The target is a bacterial ATP:cob(I)alamin adenosyltransferase.

Target sequence: MDLLATAKALAERVEAEAARVKVPVAVSVMDVHGNLILQHRMNDAPLFALEISERKAYTSALIKVRTADLLPLVQPGQDLFPLLTLACGRFTAMGGGVPIRESGQVVAGLGVSGGATTQEDMAIVDAVVT

Starting nanobody, numbered sequentially along the chain: QVQLQESGGGLVQAGGSLRLSCAVSGSSASEYNIGWYRQAPGKQREFVASIDRDGSIKYRDSVKGRFTISRDNAKNTVYLQMNSLKPEDTAVYYCNALNFSIGLGFYLELYWGQGTQVTVSS

The predicted pose of the binder on its target:
């Protein structure tokens, strides 16, 4: 699999959808070892969009779940609350990160950030991967 | 591949009972911490009850004494018996399976079901 080519195609689709809904975002794609493959910031994407998109991609690549699926489990008293401090605090449960699968295996993580809410980020990501 | 299927939801009058089932396929339910969560419209998904691999059970305070979680290993199924239901228990109920370790190596497996609707009318 050409992971860089896949990452470029995903980023183009994210940016097209973000432009369609008028939500400037940053997009990050990481491999399952936590290596950054590609990162783009659309013009006017908010201040922390790059960092947050990277953390969403990191989390979905390494944990292999949608970042939003972690949110109920990282609340105080829940089993994954300690997850938030692992890896020097790089993990996030903010929605907008998804694993990218090929033949049933996660090969990368895709993270999108820039919306006014994580629901806007999730909508963009879901439009691209479904 | 591990899959979870919830069932047993429906419409019930306040004070009534329902039993939810979380059927696990693709692995043994006893290898996971199994939890029930619920999500009402416009709200975050919240913890309801869980049963750990070692059999330890936890409940959200608002359901203690009304809800009972149990595991039937022969049927590879976890149940949530819900008694004395109230309108505020209305939500989509989800089960999950969690296997998390930071011992000799980090790994995390997390699976969610698709949810079952519980509606409690007054």

All structures and binding effects described here are computed, not measured in a laboratory.

The nanobody's CDR3 residue L98 packs against target D79 and L80, and L110 against target D69 and L73. How does a mutant with L98T and L110Q compare with the starting design?

Prediction: It ranks far worse, with no reliable placement on the target. Two hydrophobic contacts probably suffer from becoming polar, though their effects cannot be separated. The starting design remains the current lead.

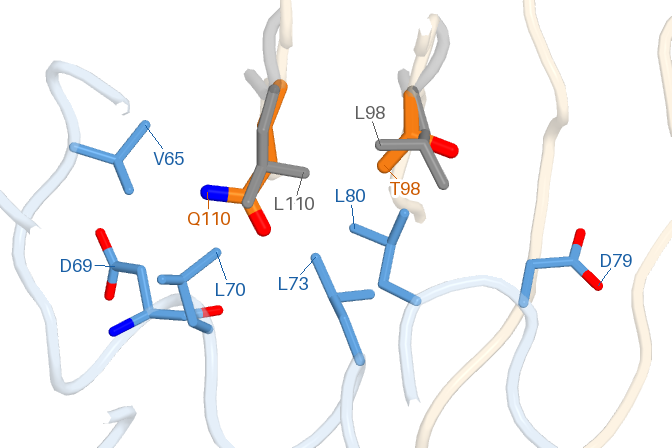
L98T and L110Q near target D69, L73, D79 and L80, with old side chains gray, new ones orange and target residues blue. Dashes in these pictures mark polar contacts in a single prediction; the discussion ignores those that don't recur across predictions.

In CDR1, N33 hydrogen-bonds to D79, in a target loop. What does N33V do?

Prediction: Predicted affinity is essentially unchanged, and the lead stays. Valine cannot form that bond and only grazes D79, suggesting that the bond contributes little.

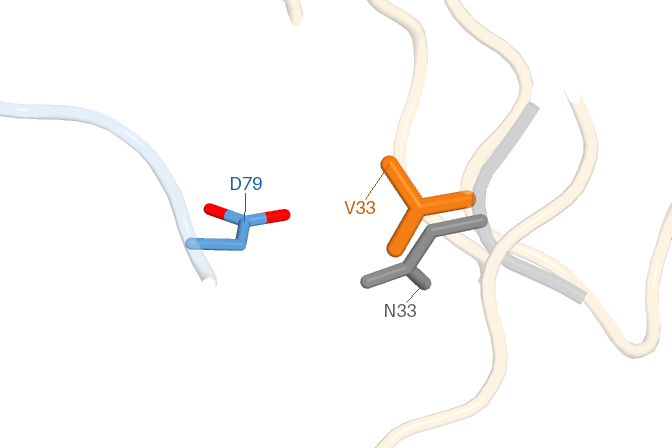
N33V beside target D79.

What happens with L98D alone, replacing the leucine that rests on target D79 and L80?

Prediction: The mutant is a far poorer predicted binder and is dropped. No dependable binding arrangement emerges. Aspartate likely both forfeits hydrophobic packing and repels the acidic D79.

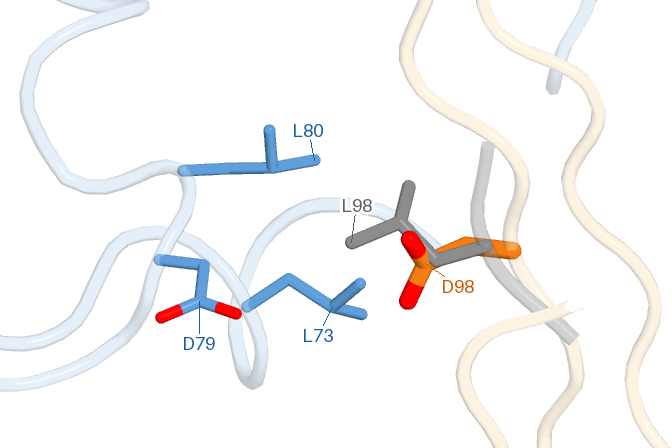
L98D with target L73, D79 and L80.

Neither R53 in CDR2 nor E109 in CDR3 touches the target consistently. How does a mutant with R53E and E109P fare?

Prediction: It ranks far worse, its position on the target is uncertain, and the lead is unchanged. Direct contacts do not explain this. Proline may distort CDR3, or the charge reversal may be unfavorable near an acidic surface.

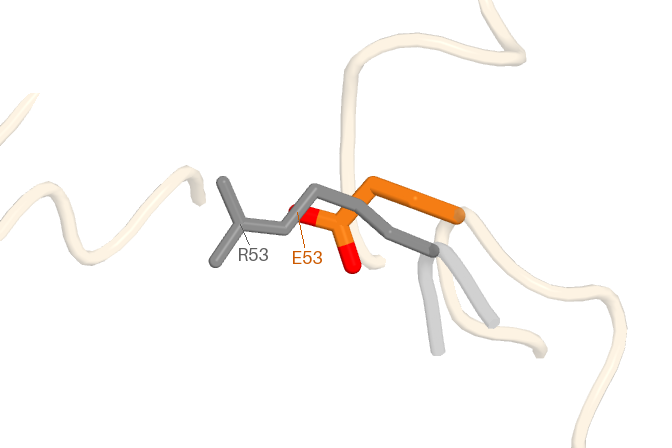
R53E, with no target residue close enough to be drawn.

L98I puts an isomer of leucine against target D79 and L80. What is its effect?

Prediction: The mutation is predicted to destabilize the complex and is not kept. Yet I98 retains both contacts and adds target L73, which framework Y37 now also reaches. The contacts offer no explanation, but isoleucine branches closer to the backbone and may fit less comfortably.

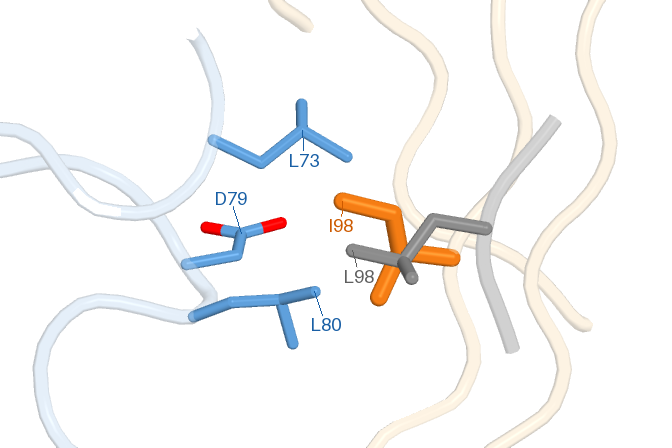
L98I among target L73, D79 and L80.

I102 in CDR3 only brushes target L86. What follows from I102L?

Prediction: This mutant is predicted to bind better and becomes the current lead. L102 packs against target P82, L83 and L86, while the nanobody's F100 gains contact with D79. Leucine's more distant branch point probably lets it settle into this hydrophobic patch.

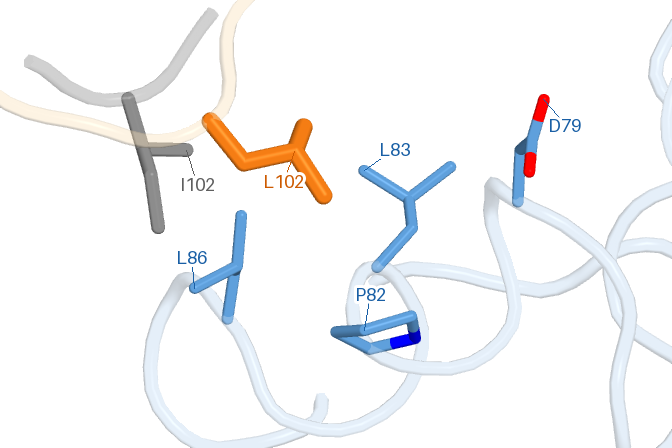
I102L with target D79, P82, L83 and L86.

In the current lead, CDR3 residues L98 and F100 both lie against target D79 and L80. How does combining L98V with F100R turn out?

Prediction: Predicted affinity is lower, so neither mutation is kept. R100 packs on L80, forms a salt bridge with D79 and hydrogen-bonds to its backbone. V98, however, loses both of leucine's partners and touches target L73 instead. That loss may outweigh the new polar bonds, although arginine could carry its own cost.

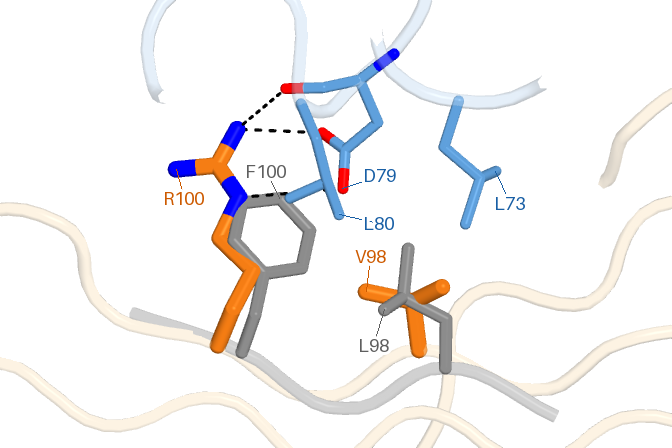
L98V and F100R near target L73, D79 and L80.

CDR3 residue N96 makes only glancing contact with target L73, while L98 packs on D79 and L80. What do N96H and L98N do together?

Prediction: The mutant ranks far worse and is discarded. H96 packs against L73, but N98 holds no stable contact, and the nanobody's F106 loses target I63, L83 and L86. A polar residue at 98 may unsettle CDR3 more widely, though histidine could contribute.

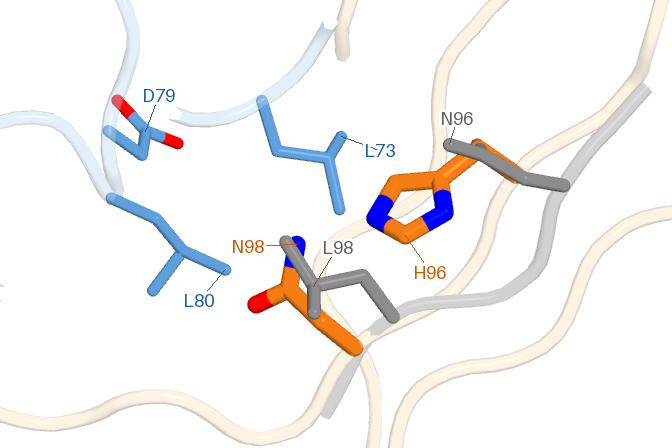
N96H and L98N with target L73, D79 and L80.

The lead's L102 covers target P82, L83 and L86, whereas Y107, also in CDR3, has no lasting target contact. What is the effect of L102F with Y107P?

Prediction: The pair is predicted to bind worse, and the lead stands. Neither new residue engages the target consistently. The nanobody's F100 also loses D79, and F106 loses L83. The ring may be too bulky, or proline may reshape the loop.

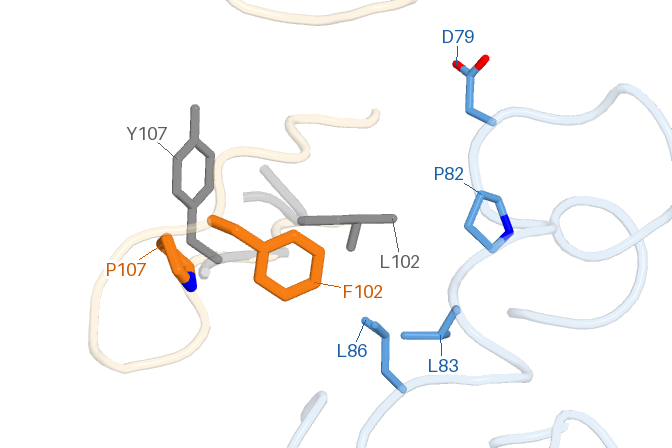
L102F and Y107P with target D79, P82, L83 and L86.

In the current lead, N33 only skims target D79, and F100 packs against D79 and L80. Where does a mutant with N33R and F100H rank?

Prediction: It ranks better and becomes the current lead, retaining L102. R33 packs against D79 and forms a salt bridge with it, H100 keeps L80, and framework Y37 adds packing on target Q78. Pairing a long, positive side chain with the aspartate is a plausible benefit, but this mutant cannot divide the credit between its mutations.

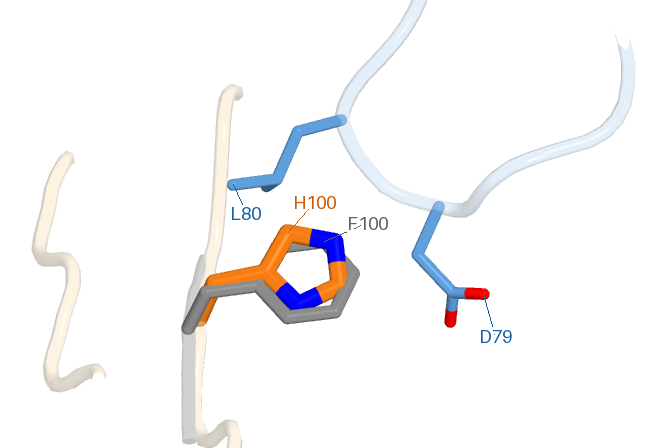
F100H beside target D79 and L80.

R33 now supplies both packing and a salt bridge to target D79. What does R33S change?

Prediction: The result is a poorer predicted binder, so arginine stays. Serine scarcely reaches D79, and Y37 loses its packing on target Q78. The nanobody's K58 forms a salt bridge with D79 and H100 packs against it, apparently without making up for arginine.

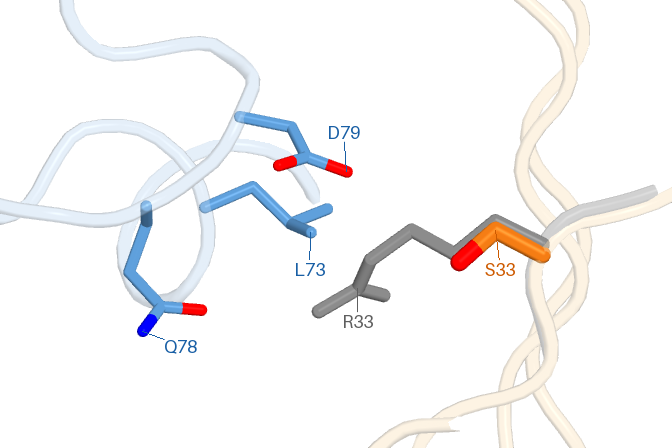
R33S near target L73, Q78 and D79.

With the lead's R33 paired to target D79 and H100 resting on target L80, how do R33H and H100V fare together?

Prediction: Predicted affinity is far lower, and both are rejected. H33 hydrogen-bonds to D79 and V100 still touches L80, but Y37 loses packing on Q78 and L102 loses L83. Shorter, largely uncharged histidine probably substitutes poorly for arginine, and valine may add to the loss.

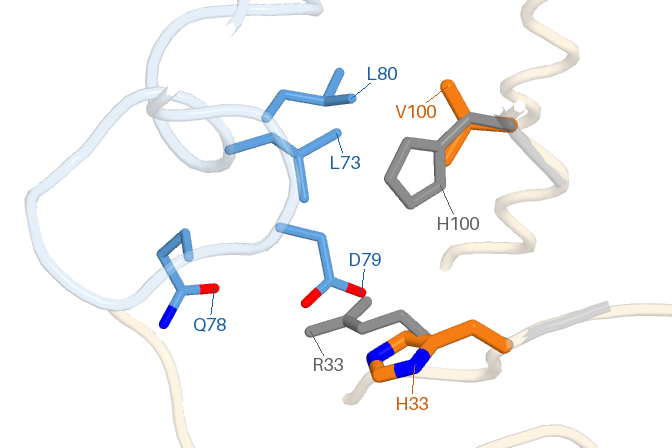
R33H and H100V with target L73, Q78, D79 and L80.

The lead's H100 contacts target L80, and L102 contacts P82, L83 and L86. What comes of H100D with L102F?

Prediction: These mutations are predicted to destabilize the complex, leaving the lead in place. D100 still packs on L80, but brings negative charge to the region of target D79. F102 touches L80 and L86 while missing P82 and L83, and F106 also loses L83. Charge, shape or both could be responsible.

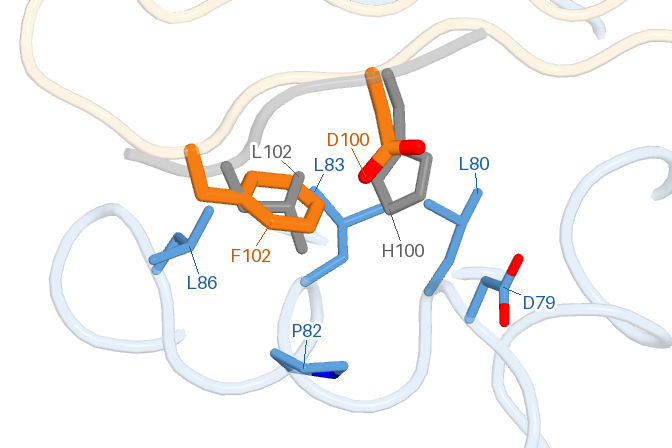
H100D and L102F with target D79, L80, P82, L83 and L86.

R33A trims the side chain that pairs with target D79 to a methyl group. How does this mutant compare?

Prediction: It is predicted to bind worse and is not adopted. A33 has no persistent target contact. As with serine, K58 and H100 take up D79 while Y37 loses packing on Q78. Together, these single mutations suggest that arginine's reach and charge matter in this lead.

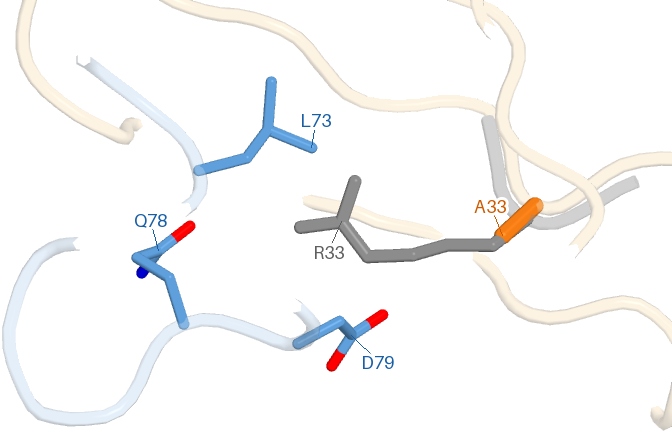
R33A near target L73, Q78 and D79.

L102 sits on target P82, L83 and L86, and L110 on target D69 and L73. What do L102N and L110V do?

Prediction: The mutant ranks worse, so both leucines stay. N102 has no regular contact with the target. V110 keeps L73 but exchanges D69 for V65, and framework W112 gains L73. Polar asparagine likely suits the hydrophobic patch poorly, while valine's own effect is unresolved.

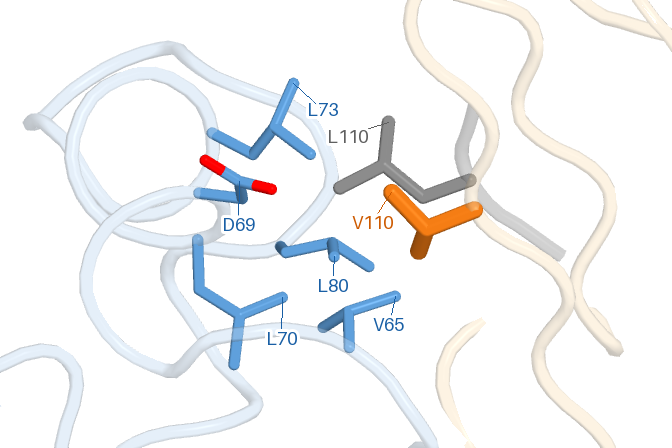
L110V with target V65, D69, L70, L73 and L80.

The best design overall carries N33R, F100H and I102L. It ranks far better than the starting nanobody, and its interface is predicted with confidence.

Final sequence: QVQLQESGGGLVQAGGSLRLSCAVSGSSASEYRIGWYRQAPGKQREFVASIDRDGSIKYRDSVKGRFTISRDNAKNTVYLQMNSLKPEDTAVYYCNALNHSLGLGFYLELYWGQGTQVTVSS

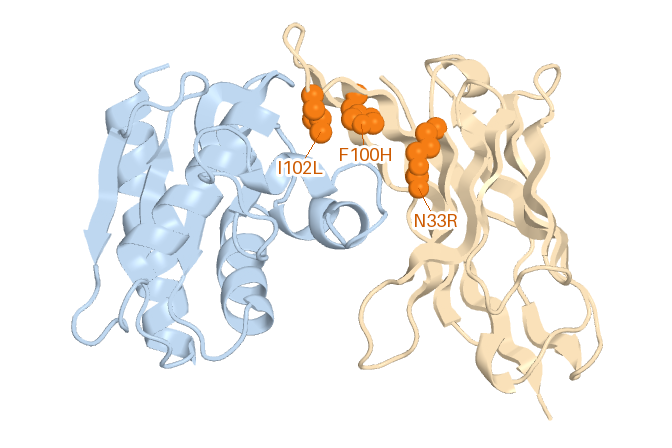
The final complex, with the target pale blue, the nanobody pale orange and side chains that differ from the start as orange spheres.

Against this target, the predictions favor hydrophobic CDR3 side chains of the right shape, together with a positive partner for target D79. Arginine at nanobody position 33 supplies that partner. Leucine is preferred at 98, against target D79 and L80, where even isoleucine ranks worse. Leucine also suits 102, against target P82, L83 and L86. Histidine at 100 covers target L80, though its benefit is never isolated.

The nanobody's F106 and L108 pack around target I63, and L110 lies on D69 and L73. In the framework, Y37, R45 and W112 meet target P72, Y37 and F47 engage Q78, and W112 hydrogen-bonds to the backbone of D69. Apart from L110, these are never mutated, so their importance is inferred from contacts alone.

The predictions disfavor polar or acidic residues at 98 and small residues in place of R33. Phenylalanine or asparagine at 102, aspartate or valine at 100, glutamine or valine at 110, and proline at 107 or 109 appear only in double mutants that rank worse, so they call for caution without being individually to blame.